Scientist: The binder covers a surface running from the target's N-terminal helix and the loop after it to nearby strands and another helix. The target is a CRM domain-containing protein from a Thorarchaeota archaeon.

Target sequence: MDRAASHELSKMKEPDLRRISIVWHETAMMQIGKAGITDGLVKEAKRLLKSHKYIKVRALRSSRANASKEVLFKELCRQAGATLVGVRGNTAVIYKL

Starting minibinder, 71 residues: SVSVRAIVRFLRKVLERKKGSPDFELWARLRAQQLLNFAKSRRMRRELVRRFKAVLREFGVEWKVSPVDLQ

The predicted pose of the binder on its target:
Amino acid sequence: MDRAASHELSKMKEPDLRRISIVWHETAMMQIGKAGITDGLVKEAKRLLKSHKYIKVRALRSSRANASKEVLFKELCRQAGATLVGVRGNTAVIYKL
Amino acid sequence: SVSVRAIVRFLRKVLERKKGSPDFELWARLRAQQLLNFAKSRRMRRELVRRFKAVLREFGVEWKVSPVDLQ
């Protein structure tokens, strides 16, 4: 048994499902536009996640020139180190704890 | 560093503690997704996905993984 690894894993915070439910009903804090997933967009997502932990993101109609909204949200999460909760319409909730 | 075995064991432990809760399926999928961030390579990430699908299935959870998660 790797005790150091078990301790490191136990520090990982659990997602708060009540907070997620609330965030679904808030105004999106950022949008993905026609430029898609840019370095600037990823930097902004990281900044917002550091401050808020859970955010709503909107994929604008123009963003579909790059990829499906699901692919865009997943790629944003991968680059920002966040977790995708789900997609509703053209929005998603993502978090990083 | 954290091994695949340690990560998989941790997932099983936290799922066992939470099983039966009203939102268990969503919570379980999110916990598995969080743990993918410990992957140090594409090979490790793919092995974790394989092992996590099996563990989640033991708890009645079907985990749909996108192509992005395998890169």

Colleague: The structures and the changes in binding all come from computation, not measurement.

Scientist: In the binder's third helix, Arg45 lies near the target's Arg78, another positive charge. What does Arg45→Lys do?

Colleague: It is predicted to be neutral, so the starting design remains the parent, the best so far. Lys45 has no steady partner on the target.

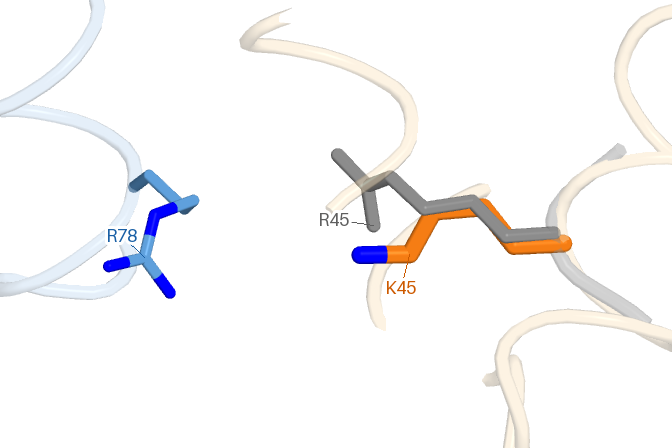
Arg45→Lys near target Arg78, with the old side chain gray, the new one orange and the target blue. The close-ups each come from a single predicted structure, whose polar contacts are dashed; the discussion ignores those that don't recur across predictions.

Scientist: Phe38 in the binder's second helix touches target Leu9, and loop residue Asp69 forms a salt bridge with target Lys74. What about Phe38→Val + Asp69→Ser?

Colleague: Computed binding goes down. Val38 meets target Met12 instead, and the salt bridge disappears. Either the smaller hydrophobic group or the missing charge could be responsible.

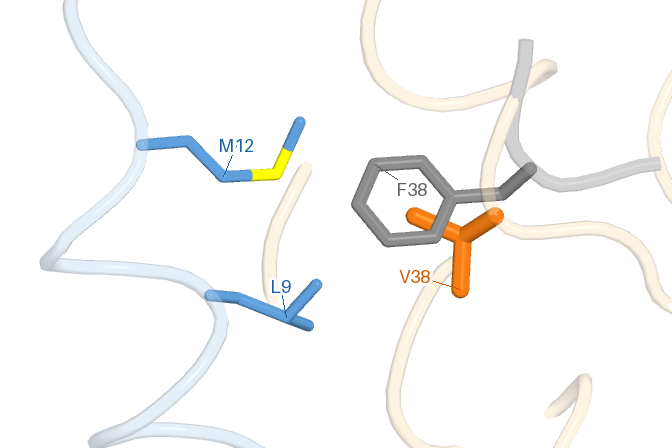
Phe38→Val with target Leu9 and Met12.

Scientist: Val2, near the binder's N-terminus, rests against target Ala5 and Leu9. How does Val2→Leu fare?

Colleague: It ranks about level with the parent. Leucine covers the same residues, so its extra carbon seems to add little.

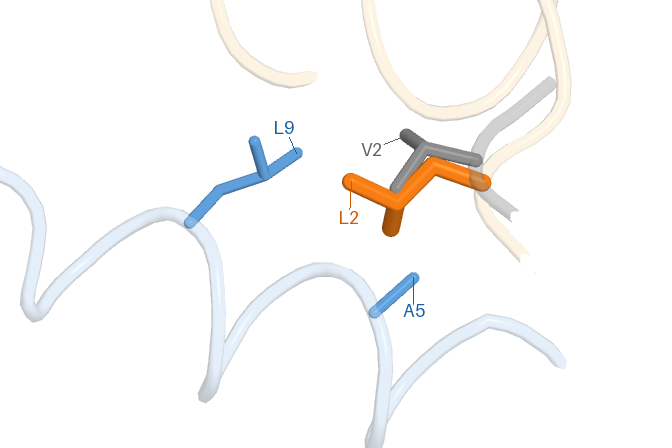
Val2→Leu beside target Ala5 and Leu9.

Scientist: In the second helix, Trp27 covers target Glu14, Pro15 and Leu17, while Leu30 contacts target Pro15, Val85 and Tyr95. What happens with Trp27→Glu + Leu30→Tyr?

Colleague: The variant ranks far lower, and its placement on the target is uncertain. Glutamate might repel target Glu14, and tyrosine might crowd the hydrophobic patch.

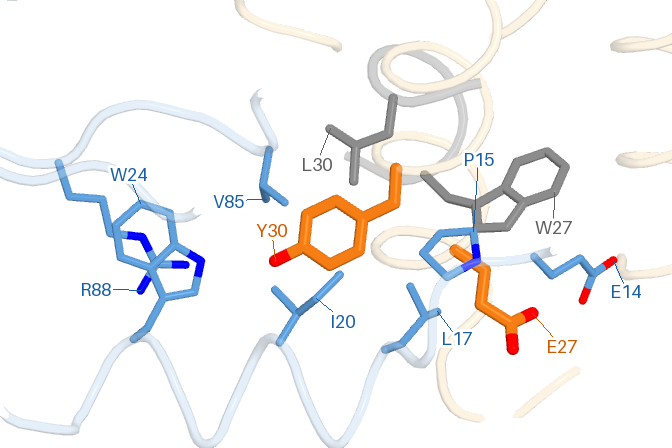
Trp27→Glu + Leu30→Tyr amid target residues including Glu14, Pro15, Leu17 and Val85.

Scientist: And Val2→Pro + Leu30→Val, where the old residues touch the target's N-terminal helix and that hydrophobic patch, respectively?

Colleague: That is predicted to weaken binding. Pro2 keeps target Leu9 but loses Ala5, while Val30 keeps leucine's partners. The shorter valine may fill the patch less well, though proline could also contribute.

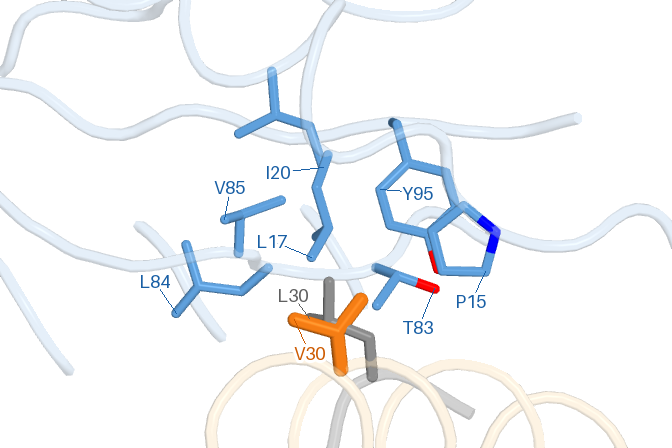
Leu30→Val facing target Pro15, Val85, Tyr95 and their neighbours.

Scientist: Trp27→Arg + Phe38→Trp replaces the rings lying against target Pro15 and Leu9. What follows?

Colleague: Computed binding goes down sharply, and no reliable bound arrangement emerges. A charge beside hydrophobic residues or excess bulk at binder position 38 could be the cause.

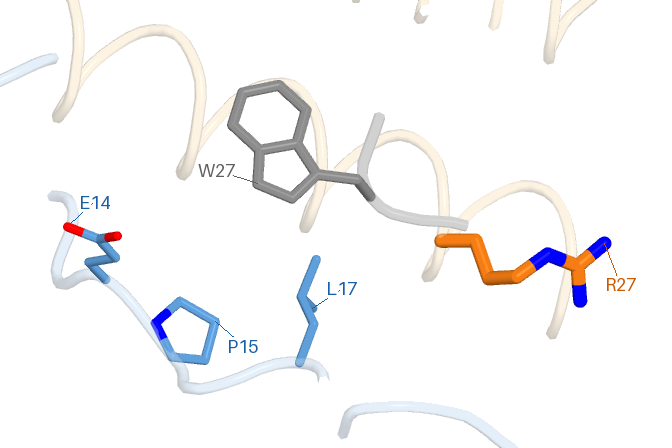
Trp27→Arg with target Glu14, Pro15 and Leu17.

Scientist: Back at the valine touching target Ala5 and Leu9, what does Val2→Ile do?

Colleague: Computed binding is essentially unchanged. Isoleucine also reaches target Glu8, but that peripheral contact apparently matters little.

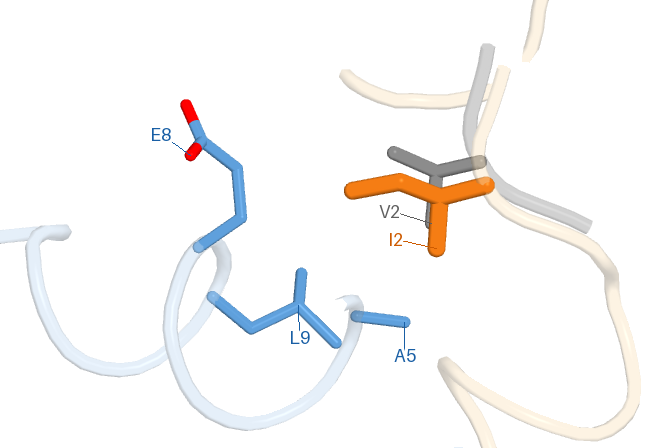
Val2→Ile beside target Ala5, Glu8 and Leu9.

Scientist: What about Val2→Ile + Phe38→Leu, changing two residues that contact target Leu9?

Colleague: The pair is predicted to be neutral. Ile2 retains that contact, while Leu38 only grazes target Leu9 and Met12. The aromatic ring seems dispensable.

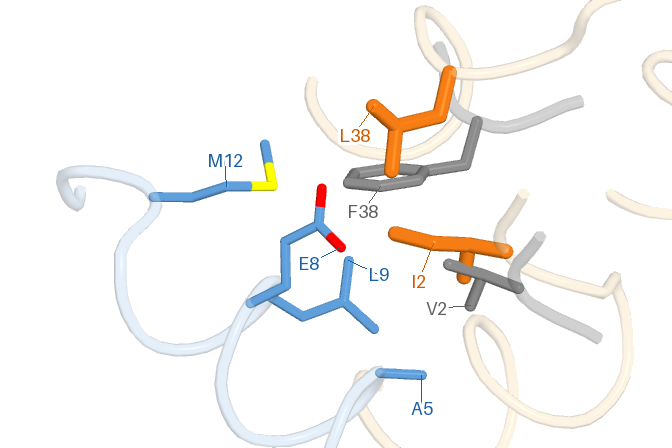
Val2→Ile + Phe38→Leu with target Ala5, Glu8, Leu9 and Met12.

Scientist: Leu35 in the second helix touches target Met12, and Val68 in the binder's tail lies against target Lys74 and Arg78. How does Leu35→Phe + Val68→Asp compare?

Colleague: It ranks lower. Phe35 adds target Leu9, but Asp68 scarcely reaches Lys74, and binder Gln34 loses its hydrogen bond to target Tyr95. The ring may disturb its neighbours, or the tail may miss valine's nonpolar contact. A nearby opposite charge does not guarantee a salt bridge.

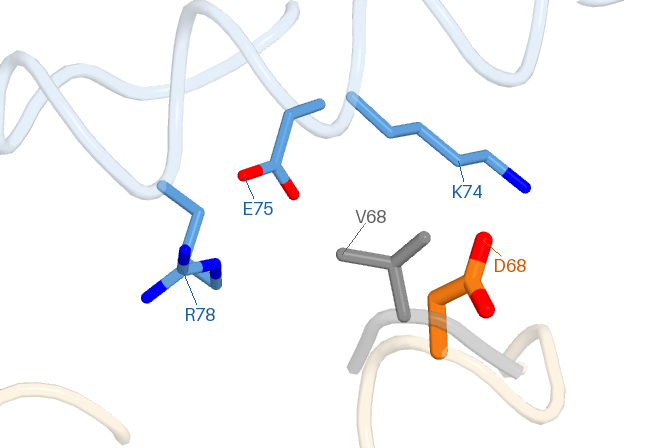
Val68→Asp near target Lys74, Glu75 and Arg78.

Scientist: In the binder's first helix, Ala6 brushes target Ala5 and Leu9, and Arg9 contacts target Met1. What does Ala6→Asp + Arg9→Glu do?

Colleague: Computed binding goes up, and this variant becomes the parent. Asp6 sits against target Met1 and Ala5, Glu9 hydrogen-bonds to the Met1 backbone, and binder Phe10 also reaches Met1. Acidic side chains plausibly suit the positive amino terminus of this target chain, though neither substitution can be credited alone.

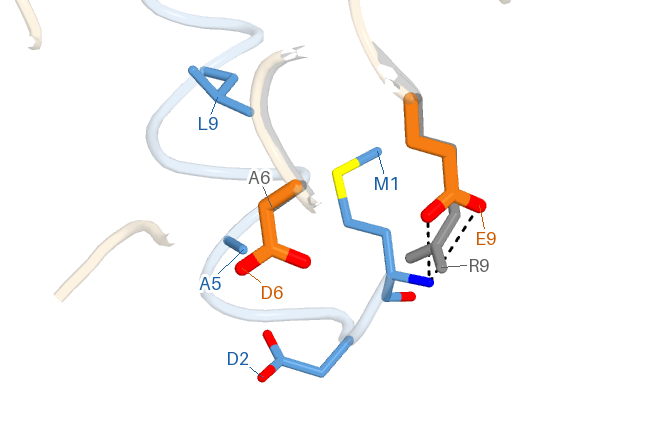
Ala6→Asp + Arg9→Glu with target Met1, Asp2, Ala5 and Leu9.

Scientist: With Asp6 against target Met1 and Ala5, and Val68 against target Lys74 and Arg78, what comes of Asp6→Tyr + Val68→Ser?

Colleague: It is predicted to be strongly deleterious. Tyr6 hydrogen-bonds to target Ser6 and touches Leu9, but binder Glu9 lets go of Met1, and Ser68 hardly meets Lys74. The new contacts probably cannot repay losses at both sites.

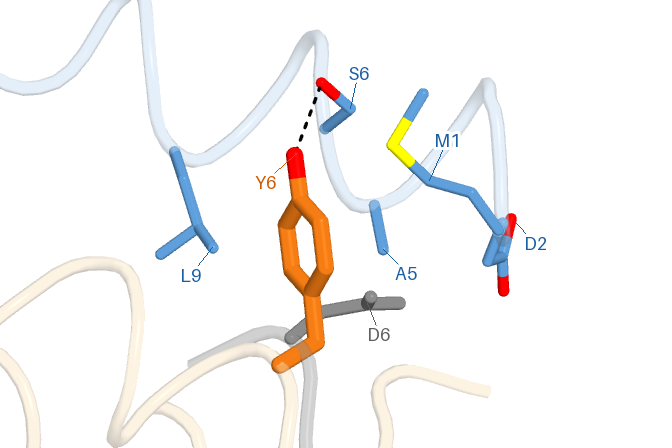
Asp6→Tyr among target Met1, Asp2, Ala5, Ser6 and Leu9.

Scientist: Arg31 in the second helix lies against target Glu14 and Pro15. And Arg31→Met?

Colleague: That is predicted to strengthen binding and is carried forward in the parent. Met31 contacts target Met12 and Glu14. Arginine made no salt bridge here, so a flexible nonpolar chain that reaches Met12 may simply fit better.

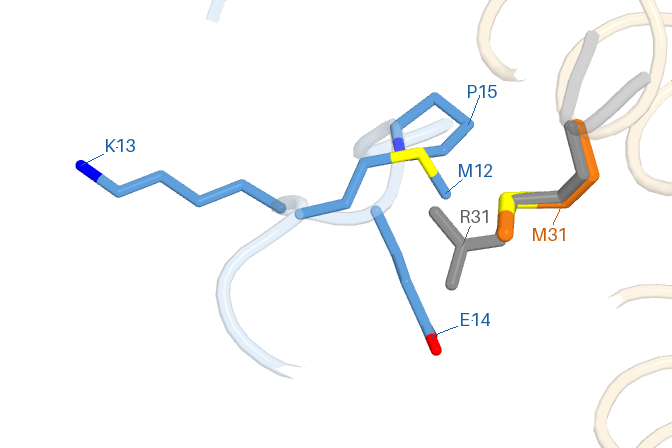
Arg31→Met beside target Met12, Lys13, Glu14 and Pro15.

Scientist: Further along that helix, Asn37 skims target Gly81 and Thr83, while the tail's Val68 still meets target Lys74 and Arg78. What about Asn37→Thr + Val68→Tyr?

Colleague: It ranks about the same. Thr37 brushes target Met12, and Tyr68 lies along target Val71, Lys74 and Glu75. The tail seems to trade one set of contacts for a comparable one.

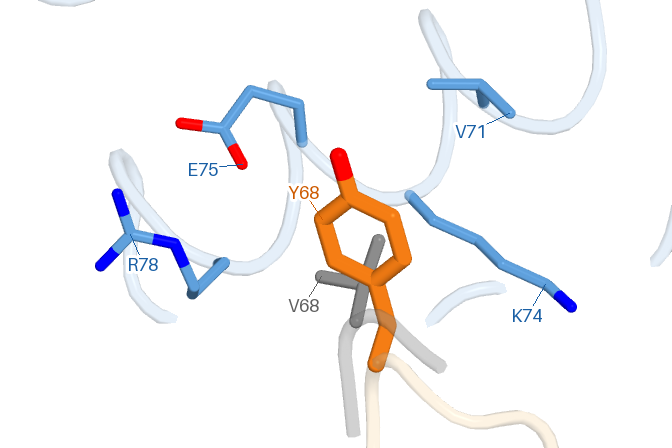
Val68→Tyr with target Val71, Lys74, Glu75 and Arg78.

Scientist: How about Asn37→His + Phe38→Leu, replacing that loosely engaged asparagine and the ring beside target Leu9?

Colleague: This variant ranks higher and becomes the parent. His37 nestles against target Gly81 and Ala82, hydrogen-bonding to the Ala82 backbone and to Thr83, while Leu38 contacts target Met12. Histidine's ring offers both surface and polar atoms, a likely advantage. Leu38 appeared earlier in a neutral variant, but in another background, so its share remains open.

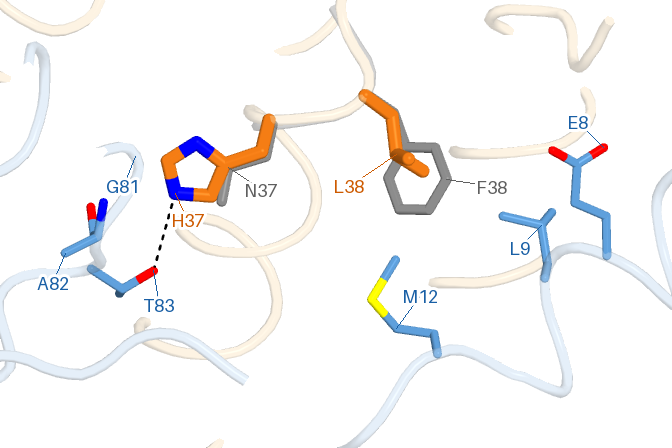
Asn37→His + Phe38→Leu with target residues including Met12, Gly81, Ala82 and Thr83.

Scientist: Asp23, in the loop before the second helix, now only grazes target Leu17. What does Asp23→Glu do?

Colleague: Computed binding holds steady. Glutamate's contact is just as faint, so the extra length apparently offers nothing.

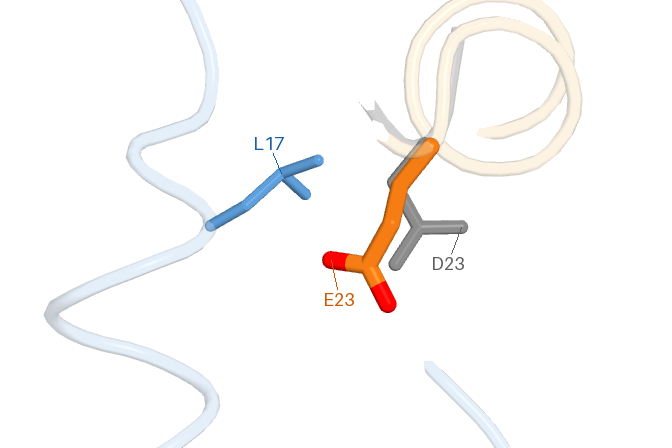
Asp23→Glu near target Leu17.

Scientist: Leu30 occupies the target's Pro15, Val85 and Tyr95 patch. Gln34 touches target Met12 and hydrogen-bonds to Tyr95 and the Lys13 backbone. What happens with Leu30→Arg + Gln34→Glu?

Colleague: The pair is predicted to weaken binding greatly, and the binder cannot be placed with confidence. Arginine would put a charge into a hydrophobic patch, and glutamate lacks glutamine's hydrogen-bond donor. Either could explain it.

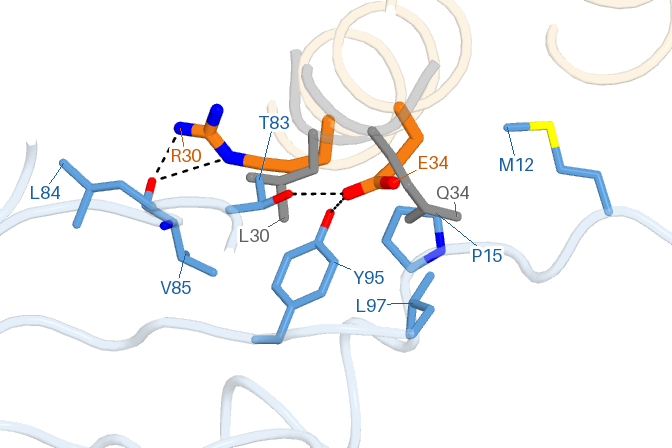
Leu30→Arg + Gln34→Glu facing target residues including Met12, Pro15, Val85 and Tyr95.

Scientist: Trp27 covers target Glu14, Pro15 and Leu17, and now hydrogen-bonds to the Pro15 backbone. What about Trp27→Ser?

Colleague: It is predicted to be neutral, so the parent keeps tryptophan. Ser27 merely brushes target Leu17, while binder Lys18 gains a salt bridge to target Glu14, perhaps compensating. The earlier large drops involving position 27 may therefore reflect the added charges or the accompanying substitutions more than loss of the ring.

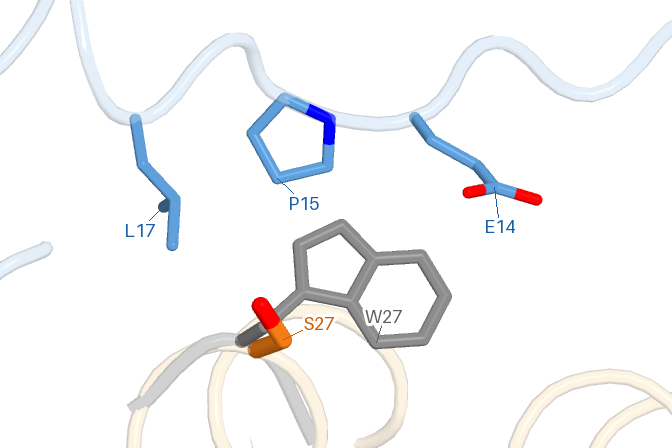
Trp27→Ser with target Glu14, Pro15 and Leu17.

Scientist: Phe10 in the first helix contacts target Leu9 and Met12, and Ser66 in the tail just reaches target Lys74. How does Phe10→Leu + Ser66→Val fare?

Colleague: It ranks far lower. Leu10 keeps both partners, but Val66 has no stable contact, and binder Val68 and Asp69 both lose target Lys74. A displaced tail or poorer filling by leucine may contribute, though the contacts do not clearly explain so large a drop.

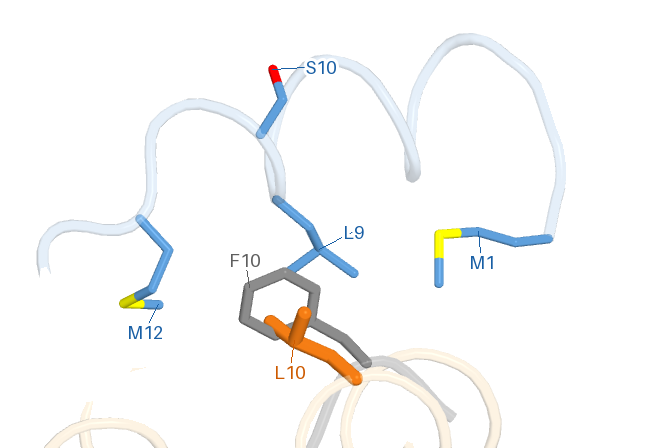
Phe10→Leu beside target Met1, Leu9, Ser10 and Met12.

Scientist: Which design is best overall?

Colleague: The one carrying Ala6→Asp + Arg9→Glu + Arg31→Met + Asn37→His + Phe38→Leu. It ranks far higher than the start, and its interface is predicted with confidence.

Final sequence: SVSVRDIVEFLRKVLERKKGSPDFELWARLMAQQLLHLAKSRRMRRELVRRFKAVLREFGVEWKVSPVDLQ

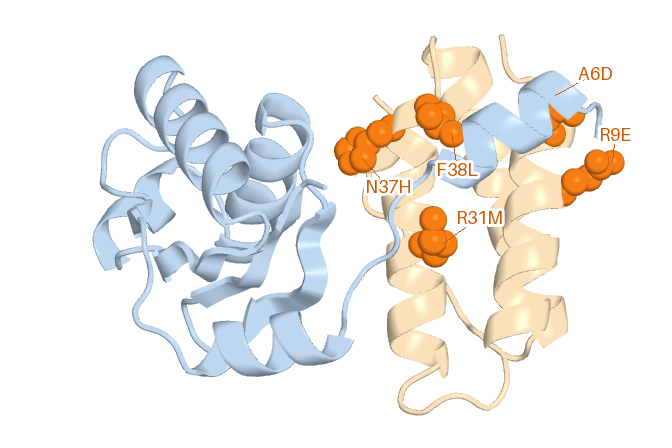
The whole final complex, with the target pale blue, the binder pale orange and side chains that differ from the start as orange spheres.

Scientist: So what does this target want from a binder?

Colleague: The predictions favor a hydrophobic centre on the binder's second helix: Leu30 against target Pro15, Val85 and Tyr95, and Met31, Leu35 and Leu38 around target Met12. Beside it they favor hydrogen-bonding side chains, with Gln34 reaching target Lys13 and Tyr95, and His37 reaching target Ala82 and Thr83. On the first helix, they favor the acidic pair Asp6 and Glu9 at target Met1, with Phe10 over target Leu9 and Met12. At the edges, binder Arg17 and Asp69 form salt bridges with target Glu14 and Lys74, and Val68 adds nonpolar contact.

Binder positions 2, 23 and 45 tolerate conservative substitutions, and 27 accepts serine. The predictions argue against new charges at 27, 30 and 34, small polar residues at 68, tyrosine at 6, and changing Phe10 and Ser66 together, although each of those warnings rests on paired substitutions.